# Designing a minibinder for a glycine cleavage H protein

A glutamate sits on a strand of the target, its negative charge right beside a hydrophobic valine. The target is the probable glycine cleavage system H protein 1 of Sulfolobus acidocaldarius, and the binder is a helical miniprotein of 73 residues.

Target sequence: MSVVIDGKYLILKDRHYTETDEWILINGNIATVGITDYAQKKLKDIVGIELPQVGREVTIGEQVAVVESVKAAADIFSPLSGSVLEVNKELQSSPETINKDPYGRGWIFKLKIKDEKEVSKLLNFEQYIISIKQREGI

Starting binder: PSRAGVRRAARILKRFAPYAPSPDRMPYFVYVAEKLQEEVGFNDEILRRILKEALKEARHPGFKRKLEEYIKQ

Folding the sequences together gives this model.
């Protein structure tokens, strides 16, 4: 079900990932997107978010949202091309939900997938583990 | 402290205040304010000015009263 790297960073086996620390859970032609446990731990206390407009068309790699913490701001890049179907409005009043439950209640936006071939470009959990280990020097 | 850091702290707290749904949000607001003060390095005089600007944006009456009380300390 999951892996813990270095006793710190939780990674789930059921979803895809990006090199920029987004996670993607795909059901049919709908992708749910958030940031990983690794990302939220590196950011520390999350205090704000800029959500995309519902209906916005985005391309793979395009900046879609901004997460702001007490430490820094981080851009959230779209992992796939598509249209923004839904945004998690809870995060406007409770952005710390991303810290508390990054893989569940802390989801950020949903896409209607435009090009399913792009899914093959995403990392699986094993590839994402390698990415984190390389960054952490383990 | 850097002027950019102080502006960032002010923006964060001003955006936070209108979304506070009750006075129960006040402990977390204080936590965030103190973490920003620590990270940026500004003194209590600057903090008080930032909090007064955030107070203008507060919408919930109970939260607003608790923020007023905190500023007066």
């Amino acid at each position: 079900m999951s892996v813990v790297i270095d006793g710190k960073y939780l990674i789930l086996k059921d979803r895809h990932y990006t090199e920029t620390d987004e996670w993607i859970l795909i059901n049919g032609n709908i992708a749910t997107v958030g940031i990983t446990d690794y990302a939220q731990k590196k950011l520390k206390d999350i205090v704000g978010i800029e959500l995309p407009q519902v209906g916005r068309e985005v391309t793979i790699g395009e900046q879609v949202a901004v997460v702001e913490s007490v430490k820094a701001a981080a851009d959230i890049f779209s992992p796939l091309s598509g249209s923004v179907l839904e945004v998690n409005k809870e995060l406007q009043s409770s952005p710390e939900t991303i810290n508390k439950d990054p893989y569940g209640r802390g989801w950020i936006f949903k896409l209607k997938i435009k090009d399913e071939k792009e899914v093959s470009k995403l990392l699986n959990f094993e590839q994402y583990i390698i990415s984190i280990k390389q960054r952490e020097g383990i | 402290p850097s002027r950019a850091g102080v502006r960032r702290a002010a923006r964060i707290l001003k955006r936070f205040a209108p979304y506070a749904p009750s006075p129960d949000r006040m402990p977390y607001f204080v936590y965030v304010a103190e973490k920003l003060q620590e990270e940026v390095g500004f003194n209590d005089e600057i903090l008080r000015r930032i909090l007064k600007e955030a107070l203008k944006e507060a919408r919930h009456p109970g939260f607003k009263r608790k923020l007023e009380e905190y500023i007066k300390q």

That glutamate is the target's E68, and the valine is V47. All structures here are computed, and every verdict on binding is a prediction drawn from a modeled interface. The starting binder is our first lead, and a candidate's mutations carry forward only if it takes over that role.

## 1. Candidate L36D

What happens when a leucine on the binder's second helix becomes aspartate?

Result: L36D underperforms the current lead in silico. L36 rests against the target's V70, and with aspartate the model finds no reliable placement for the binder. A short, charged side chain is probably a poor partner for valine.

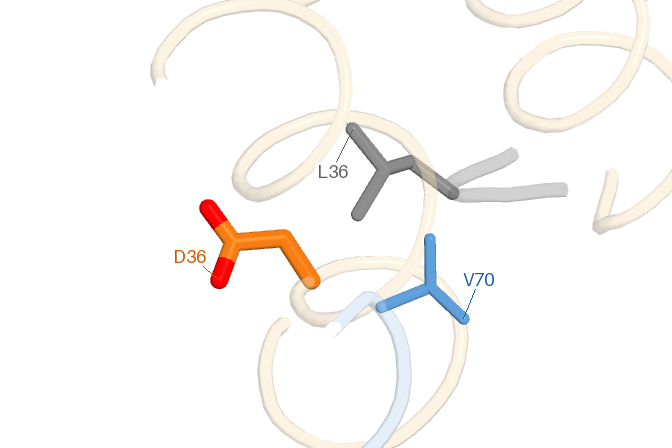
L36D, overlaid on the earlier pose near target V70, with the old side chain gray, the new one orange and target residues blue. Only one of the repeated predictions is pictured each time, with dashes for its possible hydrogen bonds; the text goes by what most predictions agree on, which may be fewer bonds.

## 2. Candidate I12Y, R25Q, L36P, E39V

Can the binder take I12Y on helix 1 along with R25Q, L36P and E39V on helix 2?

Result: This is a poorer predicted binder. In the lead, I12 lies against target V47 and E68, R25 pairs with target E96, and L36 and, faintly, E39 touch target V70. The variant's docking is uncertain. Proline may disrupt the helix, but any of these mutations could contribute.

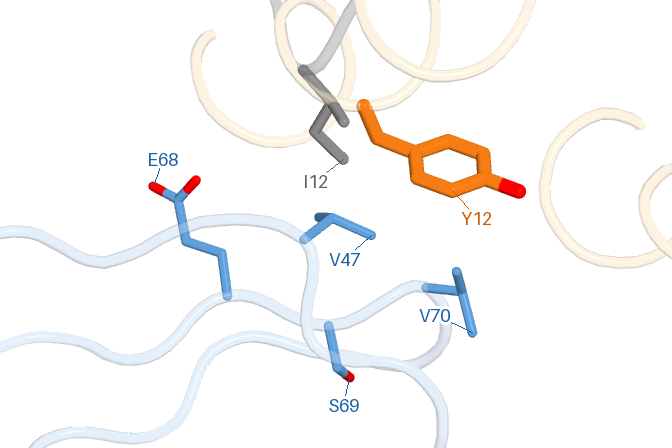
I12Y with target V47, E68, S69 and V70.

## 3. Candidate R8K, R11Q, R25N, L36I

How do R8K and R11Q on helix 1 fare with R25N and L36I on helix 2?

Result: The set underperforms in silico, with no dependable pose. Binder R8 and R11 form salt bridges with target E68, and R8 also hydrogen-bonds to the target backbone at S69, V70 and A72. Lysine keeps the charge but lacks arginine's broad array of donors, while glutamine is neutral. The helix 2 mutations may share the blame.

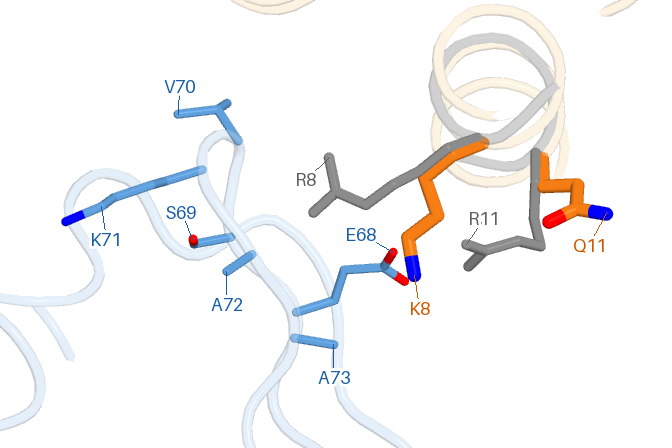
R8K and R11Q, overlaid on the earlier pose, with target E68 through A73.

## 4. Candidate Y19D, Y31T

What if tyrosines on helices 1 and 2 give way to smaller residues, through Y19D and Y31T?

Result: Predicted binding is poorer. Binder Y19 leans on target Q92 and S93, while Y31 both packs against and hydrogen-bonds to target D45. The shorter replacements may not span those gaps, though the model offers no firm arrangement to check.

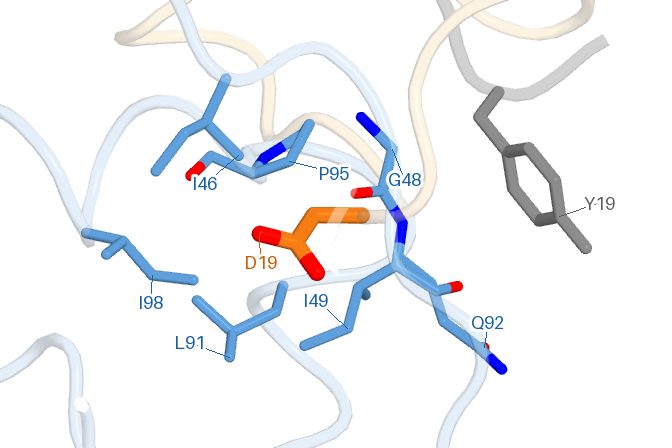
Y19D, overlaid on the earlier pose, with target residues including I49, Q92 and P95.

## 5. Candidate I12H, Y19S

Does helix 1 accommodate I12H and Y19S?

Result: The pair underperforms in silico and leaves the docking unresolved. Histidine puts a polar ring where binder I12 meets target V47, and serine removes the ring lying against target Q92 and S93. Lost packing at either place is a plausible cause.

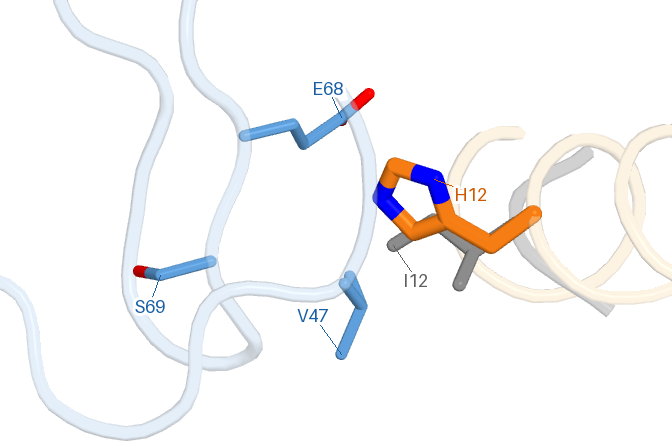
I12H, overlaid on the earlier pose, with target V47, E68 and S69.

## 6. Candidate R8I, R15T, R25H, E39R

Where do R8I, R15T, R25H and E39R, spread over the first two helices, leave us?

Result: We get a poorer predicted binder, with no settled pose. In the lead, R8 and R15 pair with target E68, and R25 with target E96. Isoleucine and threonine cannot form salt bridges, and histidine is usually neutral. An arginine at binder position 39, out by target V70, seems not to compensate.

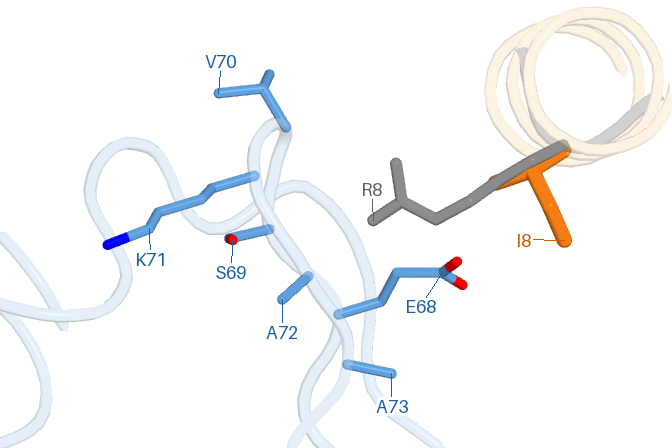
R8I, overlaid on the earlier pose, with target E68 through A73.

## 7. Candidate R15L, K35R

What about R15L on helix 1 together with K35R on helix 2?

Result: The current lead outperforms this candidate in silico. Leucine cannot keep binder R15's salt bridge to target E68, and K35R changes a side chain resting on target V70. The lost charge is the more obvious suspect, but the variant has no trustworthy pose to confirm it.

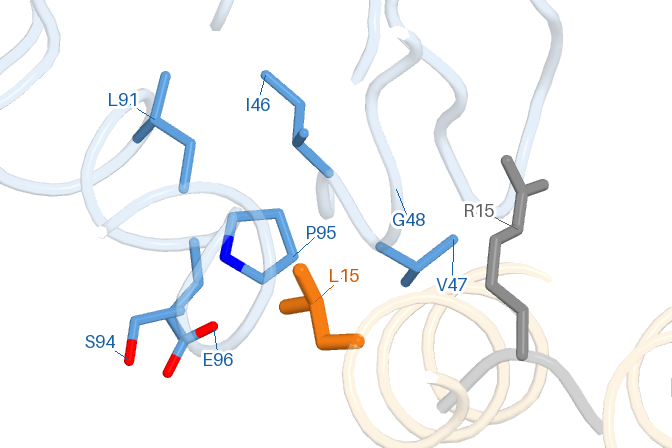
R15L, overlaid on the earlier pose, with target residues including I46, V47 and G48.

## 8. Candidate R11H, R25N

Can histidine and asparagine stand in for arginine, as R11H on helix 1 and R25N on helix 2?

Result: This pair is predicted to bind more poorly, and its placement is doubtful. Binder R11 reaches target E68, while R25 reaches target E96 and the backbone of S93. Both replacements are shorter and largely uncharged, which probably suits these acidic spots less well.

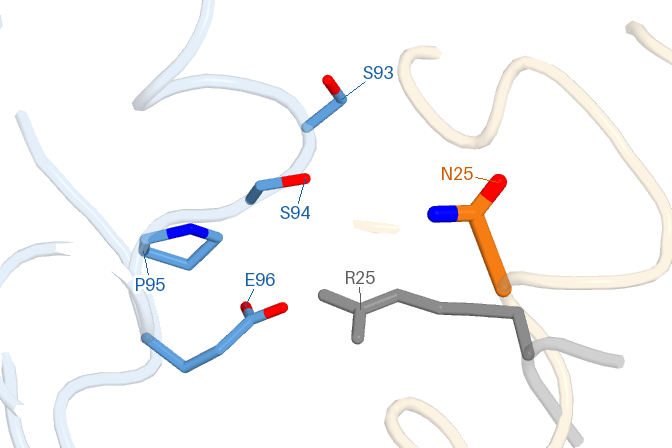
R25N with target S93, S94, P95 and E96.

## 9. Candidate V6I

What does one extra carbon near the start of helix 1 do?

Result: V6I roughly matches the lead in silico and is not kept. Binder V6 has no consistent contact with the target, so little change is understandable, although the variant's own pose is uncertain.

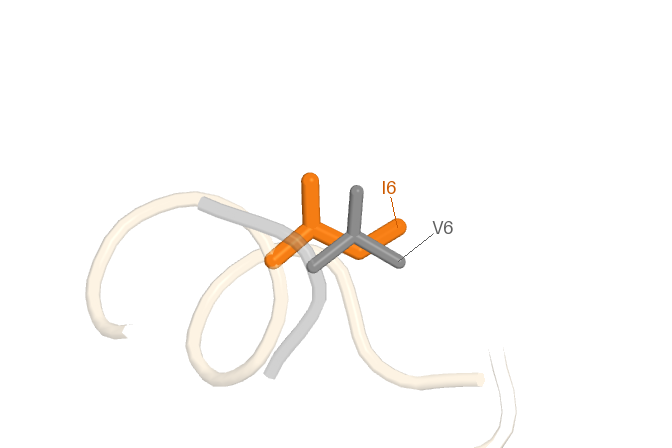
V6I, with no target residue near enough to draw.

## 10. Candidate Y28R

What happens when tyrosine becomes arginine at position 28 on helix 2?

Result: Y28R outperforms the lead by a wide margin in silico and replaces it. The tyrosine simply packs against target E96. Arginine keeps that contact and adds a hydrogen bond to the backbone of target I46, while binder E39 settles onto target V70. A long, positive hydrogen-bond donor plausibly suits a spot flanked by the target's acidic D45 and E96.

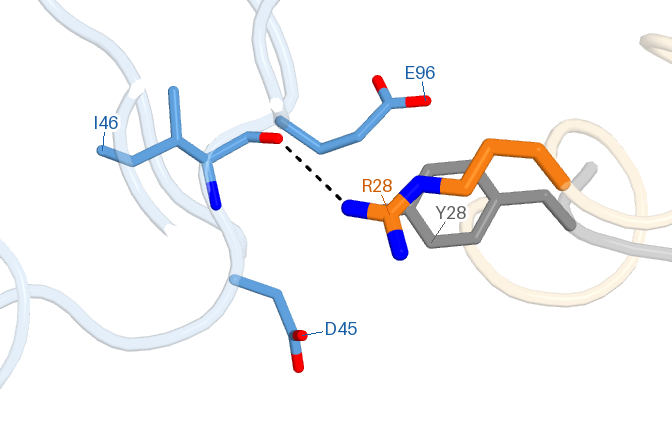
Y28R with target D45, I46 and E96.

## 11. Candidate Y19I, R28V

How do the branched hydrophobic residues of Y19I and R28V fare on helices 1 and 2?

Result: They give a far poorer predicted binder that cannot be placed reliably. Valine cannot make binder R28's side-chain hydrogen bond to target I46, and isoleucine replaces the ring against target Q92 and S93. The outcome fits an important role for R28 without isolating it.

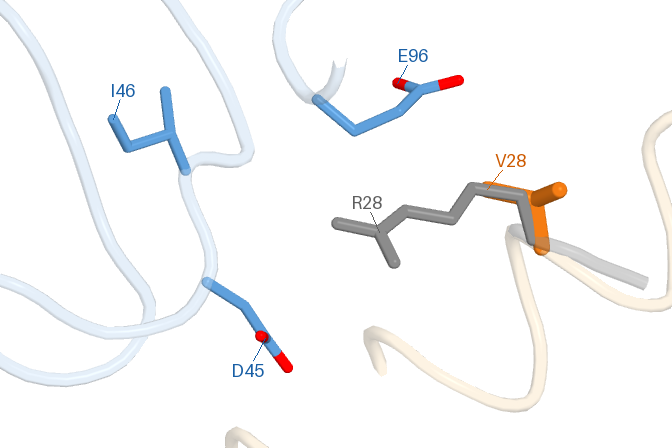
R28V with target D45, I46 and E96.

## 12. Candidate R3E, Y19R, K52E, R65K

What comes of R3E and Y19R on helix 1, K52E on helix 3 and R65K on helix 4?

Result: This is a better predicted binder, and it becomes the current lead. Only position 19 touches the target: where tyrosine packed on Q92 and S93, arginine just grazes them and I49. Binder K35 and E39 also lose their packing on target V70. These contacts do not explain the gain, and no single mutation can claim it.

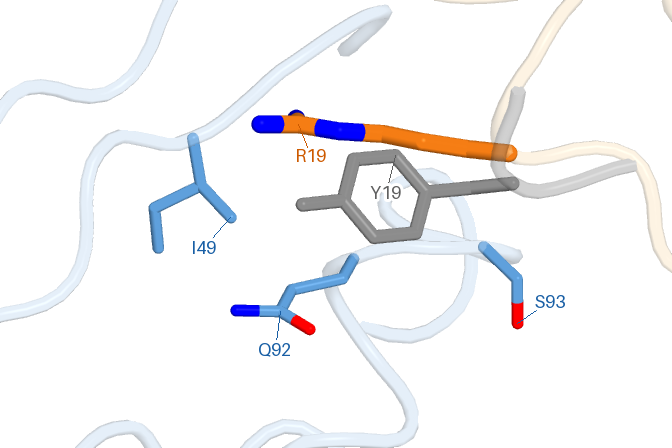
Y19R with target I49, Q92 and S93.

## 13. Candidate M26F, E39W

Is there room on helix 2 for the aromatic rings of M26F and E39W?

Result: The candidate heavily underperforms in silico, with no convincing pose. Binder M26 makes no lasting target contact, and E39 only brushes target V70 and K71. Tryptophan adds bulk and removes a negative charge near that lysine, though phenylalanine might also disturb the binder's fold.

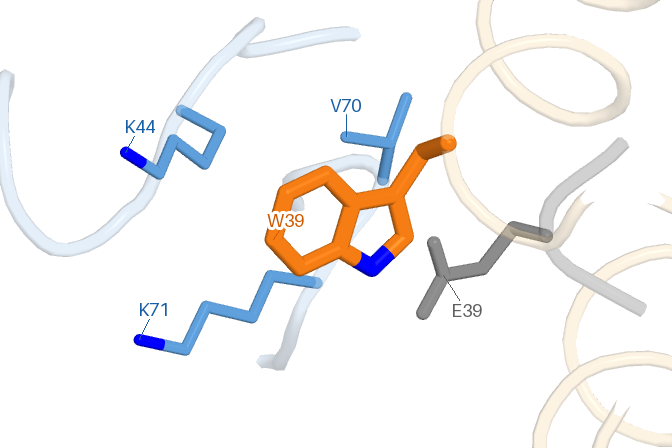
E39W with target K44, V70 and K71.

## 14. Candidate E39W, N43D

And if E39W is paired with N43D, in the loop after helix 2?

Result: Predicted binding is far poorer. Yet W39 packs against target K44, V70 and K71, and binder R8 regains packing and a backbone hydrogen bond at target A72. Position 43 stays clear of the target. The contacts do not account for the drop, so added contact is no guarantee of improvement.

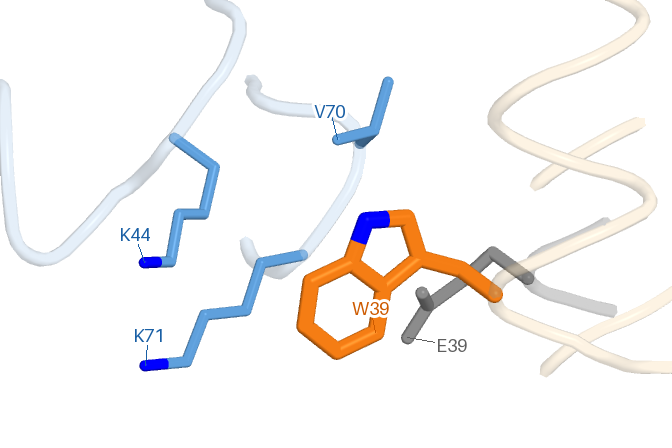
E39W with target K44, V70 and K71.

## 15. Candidate R7E, E39W

How does E39W behave alongside R7E, a charge reversal on helix 1?

Result: The pair falls far below the lead in silico, and its docking is unclear. Binder R7 has no stable target contact to lose. Every candidate carrying W39 does much worse, which casts suspicion on tryptophan beside target V70 and K71, although it is never tested alone.

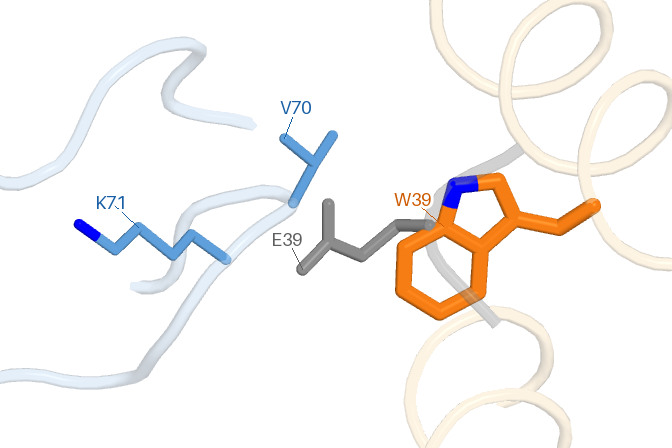
E39W, overlaid on the earlier pose, with target V70 and K71.

## 16. Candidate R8W, Y31F, V32I, E39A

What follows from R8W on helix 1 plus Y31F, V32I and E39A on helix 2?

Result: A much poorer predicted binder follows, without a secure pose. Tryptophan cannot reproduce binder R8's salt bridge to target E68, and phenylalanine lacks the hydroxyl that Y31 offers target D45. V32I enlarges a side chain against target V47, and E39A trims a marginal one. Lost polar bonds are a reasonable guess at the cause.

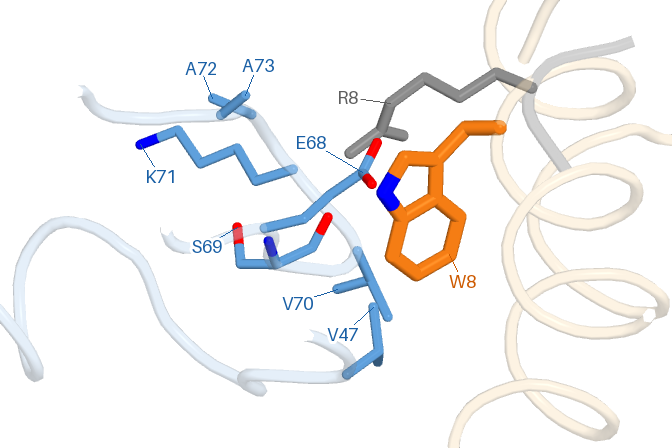
R8W, overlaid on the earlier pose, with target V47 and E68 through A73.

## 17. Candidate R8E, R11V, R15N, R19Y

What if helix 1 trades arginines through R8E, R11V, R15N and R19Y?

Result: The variant underperforms severely in silico and has no reliable placement. In the current lead, R8 and R11 pair with target E68, R15 pairs with target E50, and R19 skims target I49, Q92 and S93. The mutations erase those salt bridges, and binder E8 would probably repel target E68.

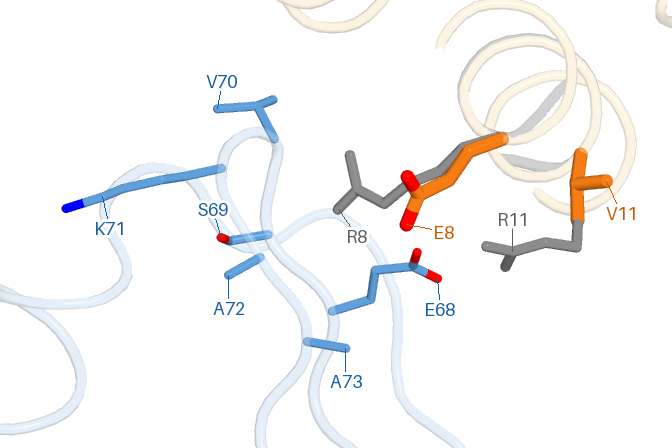
R8E and R11V, overlaid on the earlier pose, with target E68 through A73.

## 18. Candidate P18R, N43D

What do P18R on helix 1 and N43D in the loop after helix 2 bring?

Result: Together they outperform the lead in silico and are kept. Neither position holds a target contact before or after. Elsewhere, binder R28 exchanges its bond to the target I46 backbone for a salt bridge with target D45, and binder K35 and E39 pack on target V70 again. Removing a helical proline may let the binder reseat, but the mutations are not tested separately.

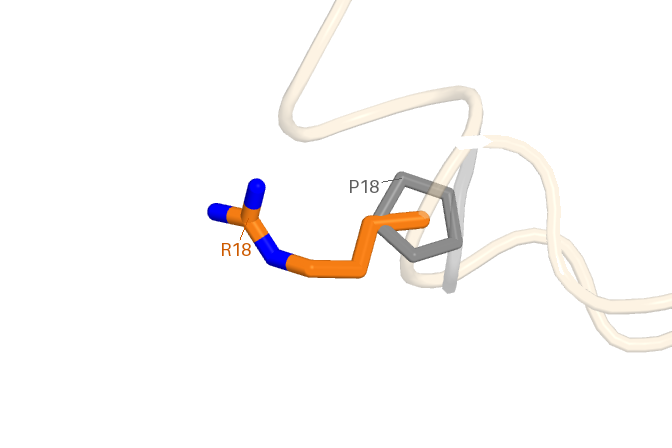
P18R, with no target residue near enough to draw.

## The resulting design

Candidate 18 is the best overall, carrying R3E, P18R, Y19R, Y28R, N43D, K52E and R65K. It is a far better predicted binder than the start, and its interface is modeled with confidence.

Final binder: PSEAGVRRAARILKRFARRAPSPDRMPRFVYVAEKLQEEVGFDDEILRRILEEALKEARHPGFKKKLEEYIKQ

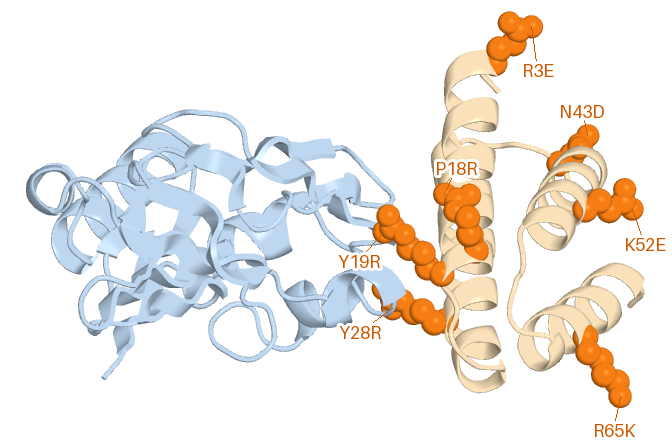
The final complex, with the target pale blue, the binder pale orange and side chains that differ from the start as orange spheres.

## What this target asks of a binder

The predictions favor long, positive side chains facing the target's acids. Binder R8, R11 and R15 gather at target E68, with R8 also bonding to the backbone of S69 and V70. Binder R25 pairs with target E96, and R28 with target D45. Arginine at 28 is the only gain traced to a single mutation.

Around these charges, the models favor modest hydrophobic residues: binder I12 and V32 on target V47, and L36 on target V70, flanked by binder K35 and E39. Binder Y31 hydrogen-bonds to target D45, R19 bonds to the backbone of target I49, and P21 rests on target S93.

The predictions argue against aspartate at binder position 36 and, less directly because those mutations come in groups, against tryptophan at 39, bulky rings at 12, and shortening or neutralizing the interface arginines.